# Substitutions in a minibinder against an Anaerofustis putative pre-16S rRNA nuclease

Target sequence: MKKRILALDYGDSRIGVAVSDALHITAQGICVIKRTKNIEEDIEKIKKYIKEYDTGLVILGHPLNLSGERGTRALVTEEFCDILKEKIDIPVELWDERLSTKEAERALEAGGVNWRKKREVIDMMAAQIILSSYLDYNNNLGGF

Starting minibinder: PDRDERILRLLIRMRKEAAAKRNNAQFQAYILEDDDSGDAVVLRAIYLGIYDGMTALHDRLSEAIVYYMPRVAANRARRAAQ

Structure prediction before any mutation:
Amino acid sequence: MKKRILALDYGDSRIGVAVSDALHITAQGICVIKRTKNIEEDIEKIKKYIKEYDTGLVILGHPLNLSGERGTRALVTEEFCDILKEKIDIPVELWDERLSTKEAERALEAGGVNWRKKREVIDMMAAQIILSSYLDYNNNLGGF
Amino acid sequence: PDRDERILRLLIRMRKEAAAKRNNAQFQAYILEDDDSGDAVVLRAIYLGIYDGMTALHDRLSEAIVYYMPRVAANRARRAAQ
Repeated sequence: MKKRILALDYGDSRIGVAVSDALHITAQGICVIKRTKNIEEDIEKIKKYIKEYDTGLVILGHPLNLSGERGTRALVTEEFCDILKEKIDIPVELWDERLSTKEAERALEAGGVNWRKKREVIDMMAAQIILSSYLDYNNNLGGF
Repeated sequence: PDRDERILRLLIRMRKEAAAKRNNAQFQAYILEDDDSGDAVVLRAIYLGIYDGMTALHDRLSEAIVYYMPRVAANRARRAAQ
């Protein structure tokens, strides 16, 4: 069984988190980390999930503009990626997430609506979509 | 592809479908968690049931995939040696 892959959707106030299975076939959203003023505290929470899920790789969503250009959010995420790489001892890779939030919003169906909980689900689902996209791409390269 | 490979591809597809249904049920149950209306309580119970069922199916499909993966690899190695 392989070490798992953890995906992060790094937003302005929240970080969506998803994890792969040990076969690297499926993704599951697991939590939302509420960001603090202290980036070290946020990274310690990420390190806790890395250890809990026996993680060998972190995928960080790269929020390019729809045109593929690097906007303000992409630059902020790249800075976070650099800091995260310094603080953890496993690889961190950026992965294109241009449509992940819109896809998550479309996938959410009507049902009891708590807008705060719905937003957390959207963030978790976006991280799951990022990770699923990565897994599908690599599995296509791996011959499945 | 041989018969074992066709079975393995089907198992992988079914496992992805089970995971998708499991994940959706998890999210829907989470949205409903604090809603005490009778309808929400019933609907959440249904989603938790779906979650449990799809998790069990996902796990059984994983066991089957582990069984078929080495068989497919061995079959491919034999064909490459011919």

All structures and outcomes here come from computation, not experiment.

## Arg76 to Gln

Binder Arg76, in the second helix, has no assignable contacts because the starting design cannot be reliably placed on the target. Evaluate Arg76 to Gln: is the predicted binding better, worse or equivalent?

Result: Equivalent. Removing this charge leaves the placement uncertain, and the starting sequence remains the working design.

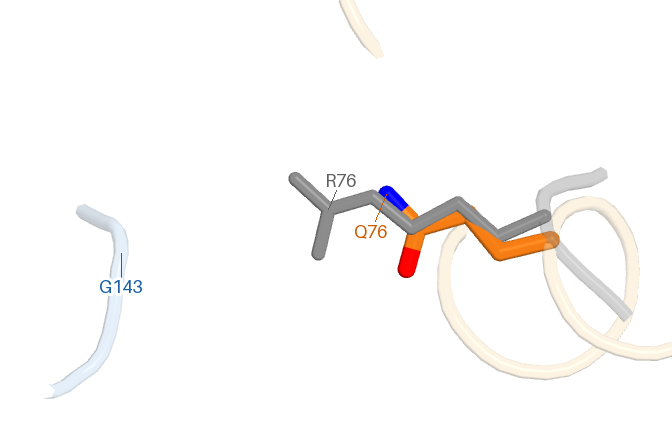
Arg76 to Gln near target Gly143, with the old side chain gray, the new one orange and target residues blue. Throughout, dashed lines are the polar contacts of just the one model drawn; the discussion ignores those that don't recur across predictions.

## Tyr30 to Pro

Binder Tyr30 lies in the first helix, its partners unknown. Should I prioritize Tyr30 to Pro when choosing which binders to make?

Result: No particular reason; predicted binding is about unchanged. Proline usually disrupts helices, but there may be little to lose while neither design has a dependable binding mode.

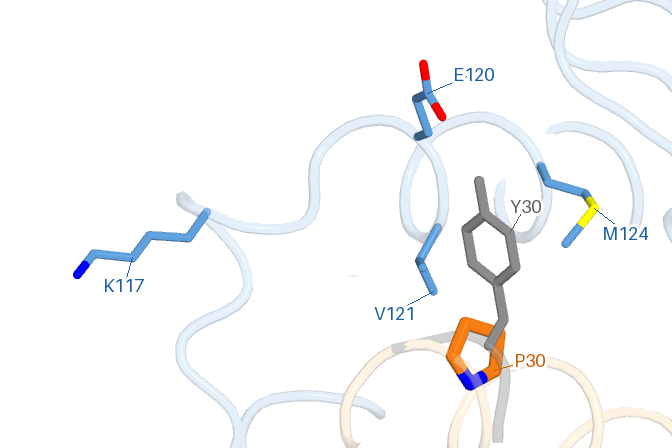
Tyr30 to Pro, with target Lys117, Glu120, Val121 and Met124.

## Ile12 to Gln and Asn23 to Tyr

Neither of these first-helix binder residues has established contacts. In what direction, if any, would the pair move predicted binding?

Result: Downward. The mutant exchanges a hydrophobic side chain for a polar one and a small amide for a ring. Its placement is still unresolved, so contacts cannot explain the decline.

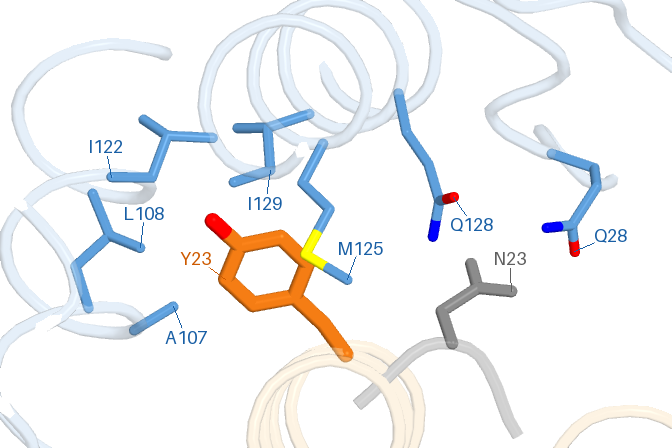
Asn23 to Tyr, with target residues including Gln28, Leu108, Met125 and Gln128.

## Lys16 to His and Ile31 to Leu

Both binder positions are in the first helix, again without known partners. Evaluate the pair: a better, worse or equivalent binder in the model?

Result: Worse binder. No trustworthy interface emerges, and the two effects cannot be separated.

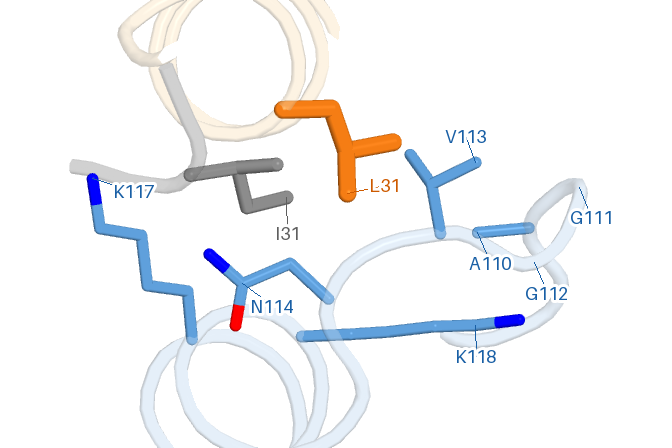
Ile31 to Leu, with target residues including Val113, Asn114, Lys117 and Lys118.

## Lys16 to Phe

Here binder Lys16, still without defined contacts, alone gives way to an aromatic residue. Should I prioritize this mutant?

Result: No, deprioritize it; predicted binding falls. The complex remains too uncertain to show why.

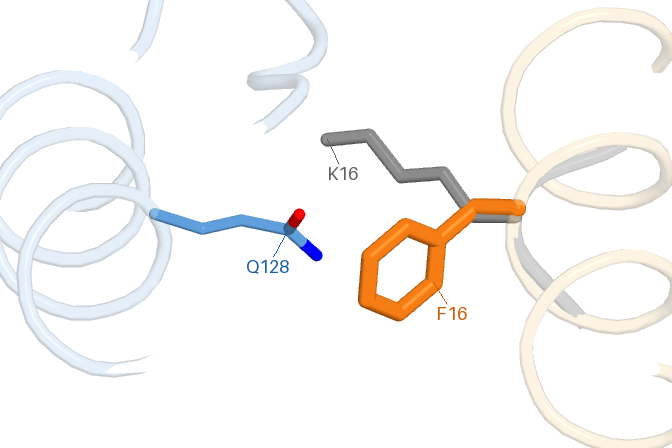
Lys16 to Phe near target Gln128, with the old binder laid onto the new pose.

## Phe27 to Tyr and His58 to Phe

Binder Phe27 is in the first helix and His58 in the second; neither has a known partner. Which way, if any, would these substitutions move predicted binding?

Result: Sharply upward, and a defined interface appears. Binder Tyr27 lies against target Gly29, Val121, Met125 and Gln128, hydrogen bonding to Gln128 and the Gly29 backbone. Binder Phe58 rests on target Asp21 and Thr26.

Tyrosine plausibly suits a hydrophobic patch with a polar rim, while phenylalanine offers a less polar surface than histidine. Neither can be credited alone. This mutant becomes the working design.

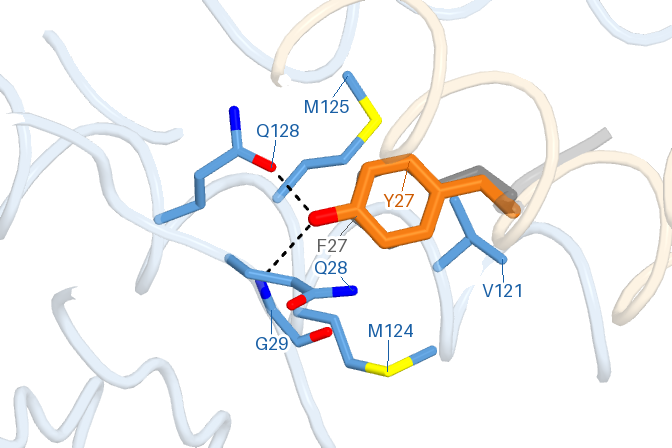
Phe27 to Tyr, with target Gln28, Gly29, Val121, Met124, Met125 and Gln128.

## Arg15 to Glu and Gln28 to Ala

In the binder's first helix, Arg15 forms a salt bridge with target Asp21, and Gln28 hydrogen bonds to the backbone of target Glu109. Is this mutant predicted to be better, worse or equivalent?

Result: Worse. Binder Glu15 puts a negative charge near target Asp21, and binder Ala28 only grazes target Val113. Binder Tyr27 also loses target Gly29. Repulsion and lost hydrogen bonds probably outweigh a new salt bridge between binder Asp34 and target Lys118.

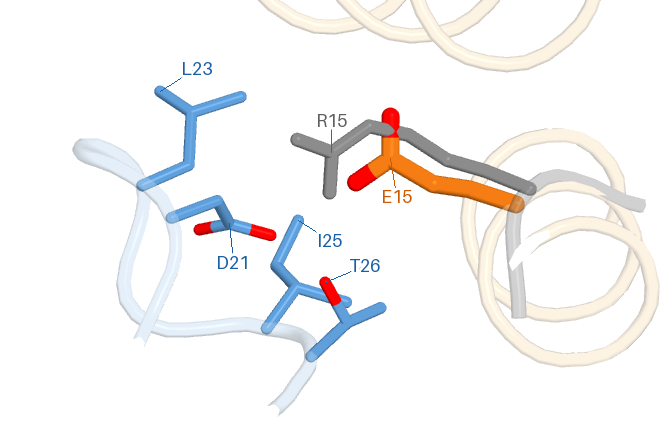
Arg15 to Glu, with target Asp21, Leu23, Ile25 and Thr26.

## Arg15 to Leu

This substitution puts a hydrophobic side chain in place of the binder arginine paired with target Asp21. Should I prioritize it?

Result: Yes; predicted binding rises. Binder Leu15 settles against target Ile25 and Thr26. Binder Tyr27 gains target Leu108 and Val113, and binder Asn24 hydrogen bonds to the target Gly111 backbone, though some contacts with target Gln28 and Gly29 lapse.

Covering this loop's nonpolar surface seems worth more than an exposed salt bridge. Leu15 joins the working design.

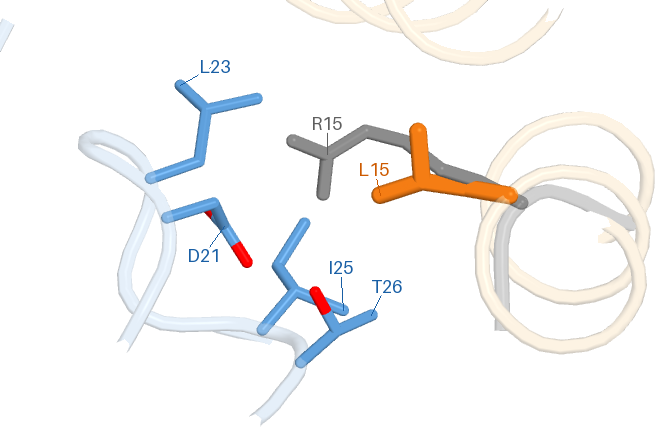
Arg15 to Leu, with target Asp21, Leu23, Ile25 and Thr26.

## Leu8 to Val and Ile31 to Glu

Binder Leu8, early in the first helix, touches target Phe144. Binder Ile31 meets target Val113, Lys117, Lys118 and Val121. In what direction, if any, would the pair move predicted binding?

Result: Downward. Binder Val8 keeps its partner. Binder Glu31 hydrogen bonds to the target Lys118 backbone but loses Val113, and the binder's hydrogen bonds to the target Gly111 and Gly112 backbones disappear. A carboxylate may sit poorly among valines despite the nearby lysines, though the smaller Val8 could also contribute.

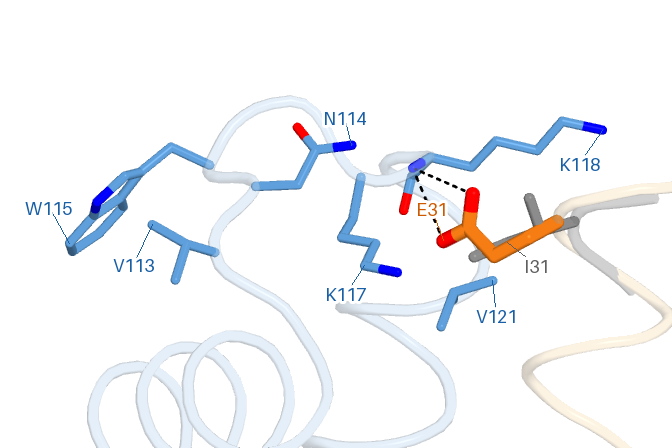
Ile31 to Glu, with target residues including Val113, Lys117, Lys118 and Val121.

## Arg76 to Gln in the working design

Binder Arg76 now hydrogen bonds to the backbone of target Gly143. Evaluate Arg76 to Gln in this setting: predicted better, worse or equivalent?

Result: Equivalent. Binder Gln76 makes no lasting contact, suggesting that this bond to the target's tail is worth little. Arg76 stays.

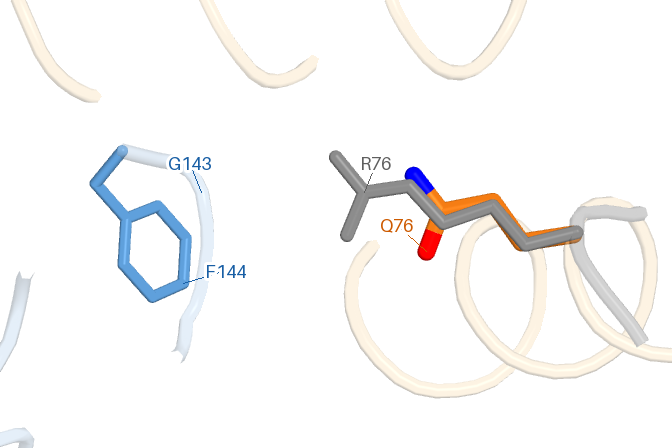
Arg76 to Gln, with target Gly143 and Phe144.

## Thr55 to Val and Asp59 to Glu

Neither of these second-helix binder residues touches the target consistently. Should I prioritize this mutant?

Result: Yes, prioritize it; predicted binding rises. The new side chains also stay clear of the target, but binder Arg22, Asn23 and Gln26 engage target Gln28, while binder Ile31 loses target Lys117.

The effect is presumably indirect. Glutamate favors helices more than aspartate, and valine might improve the binder's internal packing, but the contacts establish neither. Both substitutions enter the working design.

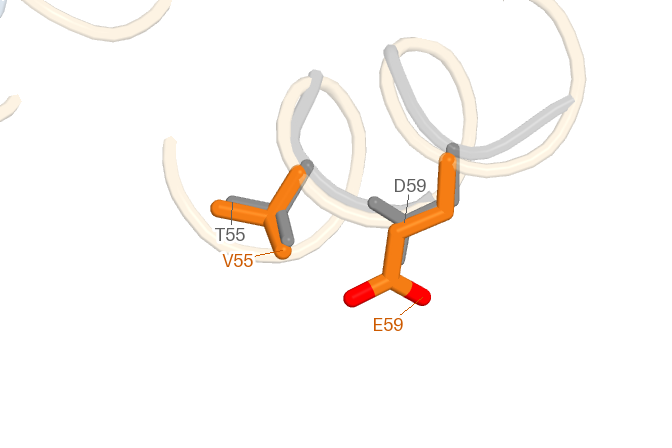
Thr55 to Val and Asp59 to Glu, with no target residue close enough to draw.

## Gln26 to Asn and Tyr30 to Asp

Binder Gln26 hydrogen bonds to target Gln28 and the Gly29 backbone, in a strand. Binder Tyr30 covers target Lys118, Glu120, Val121 and Met124. Which way, if any, would predicted binding move?

Result: Downward. The shorter binder Asn26 only brushes target Gly29. Binder Asp30 forms a salt bridge with target Lys118 and keeps Val121, but leaves Glu120 and Met124. Binder Tyr27 also loses target Leu108 and Val113. One new charge pair apparently cannot replace the lost reach and ring surface.

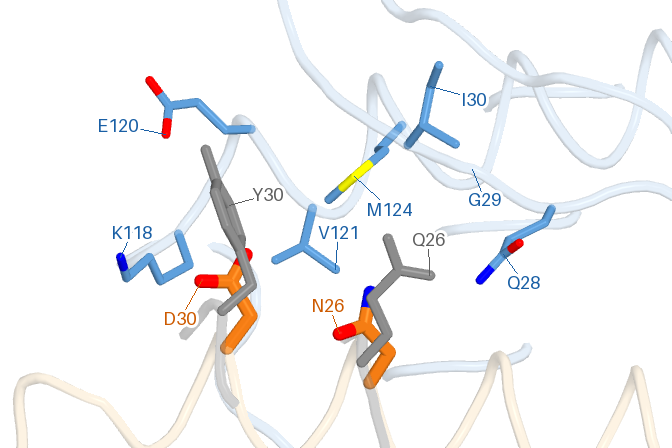
Tyr30 to Asp and Gln26 to Asn, with target residues including Gln28, Gly29, Lys118 and Met124.

## Tyr27 to Asn and Tyr30 to Arg

Binder Tyr27 nestles among target Leu108, Val113, Val121, Met124 and Met125, hydrogen bonding to Gln128 and the Gly29 backbone. Binder Tyr30 shares target Val121 and Met124. Evaluate replacing both: predicted better, worse or equivalent?

Result: Much worse. Binder Asn27 retains only target Val121 and Met125. Binder Arg30 keeps target Val121 and Met124 and hydrogen bonds to the target Ile30 backbone, but binder Glu33 loses its salt bridge to target Lys118. Removing both rings likely leaves the hydrophobic patch poorly covered.

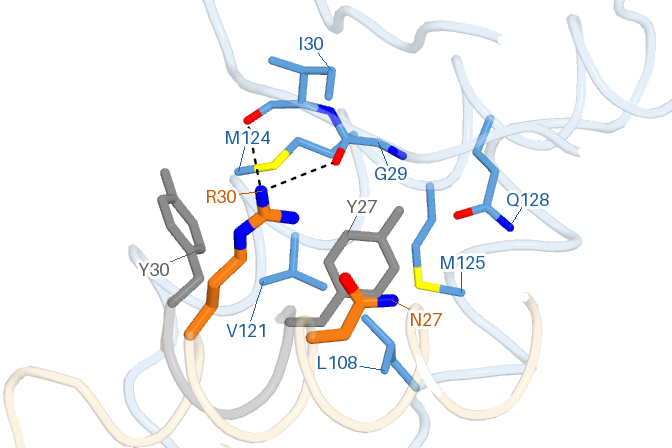
Tyr27 to Asn and Tyr30 to Arg, with target residues including Ile30, Val121, Met124 and Met125.

## Tyr27 to Ala

This substitution alone trims binder Tyr27, with its hydrophobic contacts and hydrogen bonds, to a methyl group. Should I prioritize it?

Result: No; predicted binding falls. Binder Ala27 reaches only target Val121, and binder Asn24, Gln26 and Gln28 lose their hydrogen bonds to the target backbone. A new salt bridge from binder Lys16 to target Asp136 does not compensate. The tyrosine matters in its own right, probably both filling the site and positioning its neighbors.

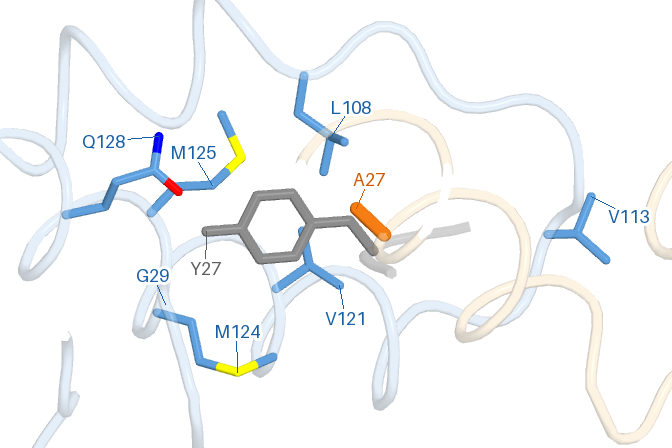
Tyr27 to Ala, with target residues including Gly29, Leu108, Val121, Met125 and Gln128.

## Ile65 to Leu

Binder Ile65, in the second helix, leans on target Leu23. In what direction, if any, would leucine move predicted binding?

Result: No direction; it stays about level. Binder Leu65 touches the same loop residue, which seems to accept either hydrophobic shape. Ile65 is retained.

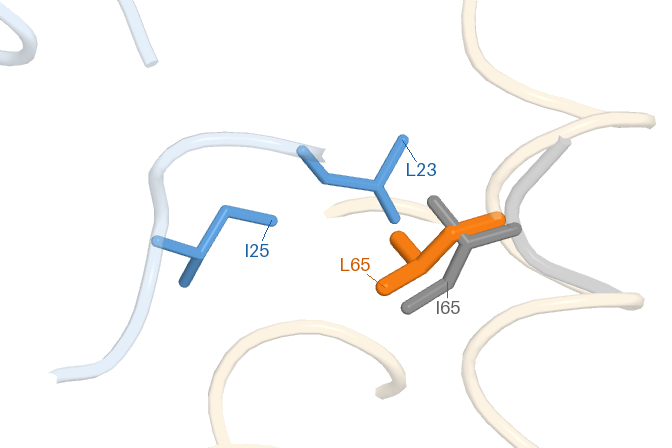
Ile65 to Leu, with target Leu23 and Ile25.

## Lys16 to Ala and Arg22 to Glu

Binder Lys16 lies along target Ile25, and binder Arg22 along target Gln28. Is this mutant expected to be a better, worse or equivalent binder?

Result: Much worse, and the binder can no longer be placed reliably. Neither old contact is a salt bridge, so the long side chains may serve as packing surfaces. The shift toward negative charge could also matter, and the cause remains unresolved.

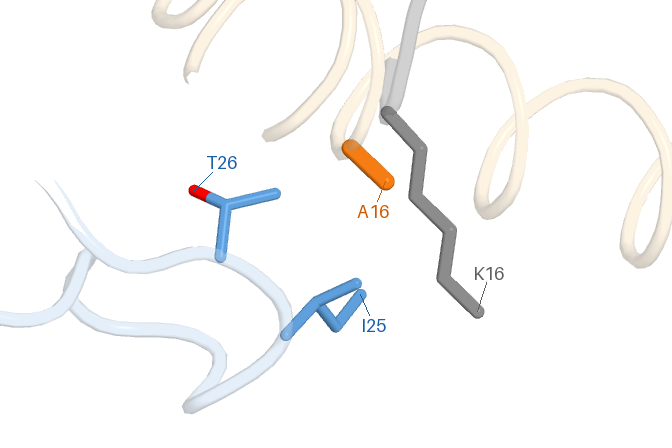
Lys16 to Ala, with target Ile25 and Thr26 and the mutant laid onto the earlier design's pose.

## Arg76 to Trp

In the current working design, binder Arg76 only skims target Phe144. Should I prioritize tryptophan here?

Result: No particular reason; predicted binding is about unchanged. Binder Trp76 does rest against target Phe144, but that terminal residue may be too mobile to reward it. Arg76 remains.

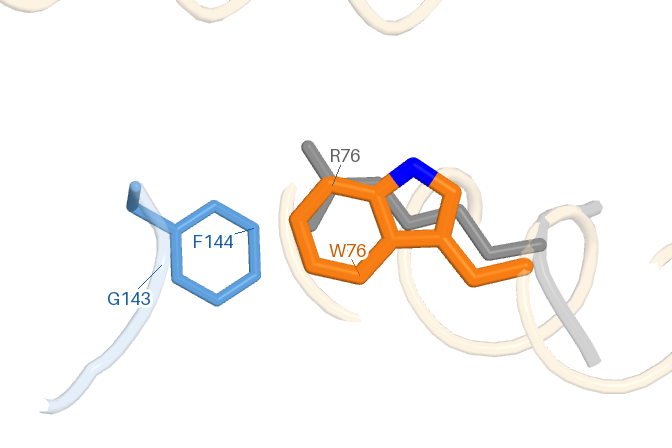
Arg76 to Trp, with target Gly143 and Phe144.

## Ala19 to Tyr and Phe58 to Leu

Binder Ala19 and Phe58 meet target Thr26 from different helices, and Phe58 also touches target Asp21. Which way, if any, would the pair move predicted binding?

Result: Steeply downward. Binder Tyr19 still touches target Thr26, but binder Leu58 makes no persistent contact, and binder Ile12 and Lys16 lose target Ile25. Crowding at position 19, loss of the ring at 58, or both may unseat the binder from this loop.

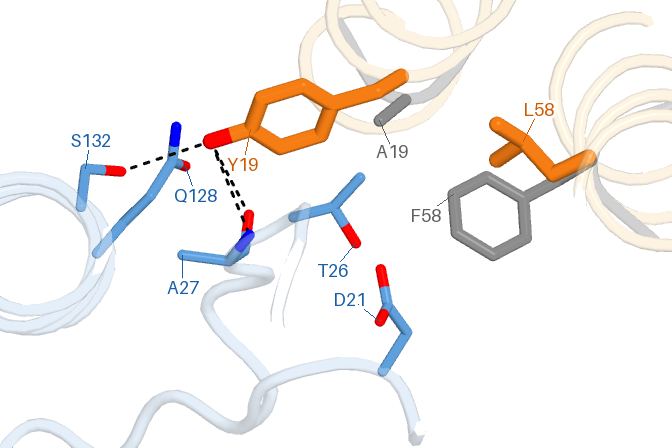
Ala19 to Tyr and Phe58 to Leu, with target residues including Asp21, Thr26 and Ala27.

## Tyr27 to Lys and Ile31 to Arg

Binder Tyr27 occupies the hydrophobic patch, and binder Ile31 adjoins it, touching target Val113, Asn114, Lys118 and Val121. Evaluate the pair: predicted better, worse or equivalent?

Result: Much worse. Binder Lys27 meets target Trp115, Val121 and Met125 without the tyrosine's hydrogen bonds, while binder Arg31 touches only target Val113 and Trp115. Bonds to the target Gly111 and Gly112 backbones vanish. Positive charges probably suit neither the nonpolar patch nor its lysine-rich border.

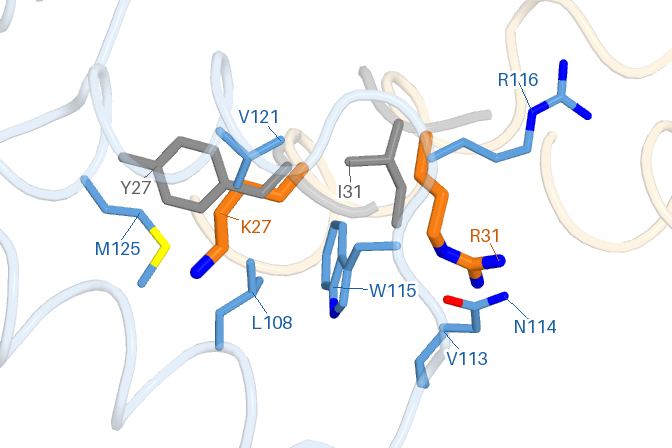
Tyr27 to Lys and Ile31 to Arg, with target residues including Val113, Trp115, Val121 and Met125.

## What the predictions favor

The best design carries Arg15 to Leu, Phe27 to Tyr, Thr55 to Val, His58 to Phe and Asp59 to Glu. It is predicted to bind far better than the start, with a confidently modelled interface.

Final minibinder: PDRDERILRLLIRMLKEAAAKRNNAQYQAYILEDDDSGDAVVLRAIYLGIYDGMVALFERLSEAIVYYMPRVAANRARRAAQ

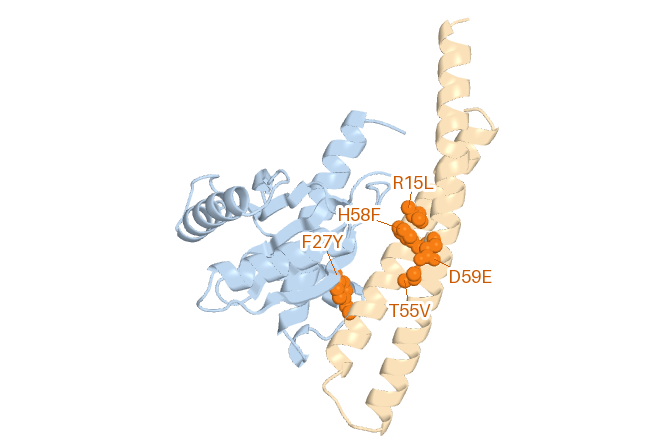
The final complex, with the target pale blue, the binder pale orange and side chains that differ from the start as orange spheres.

The predictions favor tyrosine at binder position 27, where its ring covers the patch around target Val121 and Met125 and its hydroxyl can reach the polar rim. Aromatic Tyr30 and hydrophobic Ile31 extend the binder's coverage, while its Glu33 and Asp34 pair with target Lys118 at the edge.

Against the target loop from Asp21 to Thr26, the favored binder has hydrophobic Ile12, Leu15 and Phe58, a small Ala19, and isoleucine or leucine at 65. Binder Lys16 and Arg22 provide long side chains, and the amides of Asn23, Asn24, Gln26 and Gln28 hydrogen bond to the target's strand, Gln128 and the Gly111 and Gly112 backbones. Binder Val55 and Glu59 appear to help indirectly, whereas position 76 tolerates every substitution tried.

The predictions disfavor shrinking binder Tyr27. With less certainty, because these changes come in pairs, they also disfavor charges at binder positions 27, 30 and 31, an acid facing target Asp21, shortening Gln26, replacing both Lys16 and Arg22, and enlarging Ala19 while removing the Phe58 ring.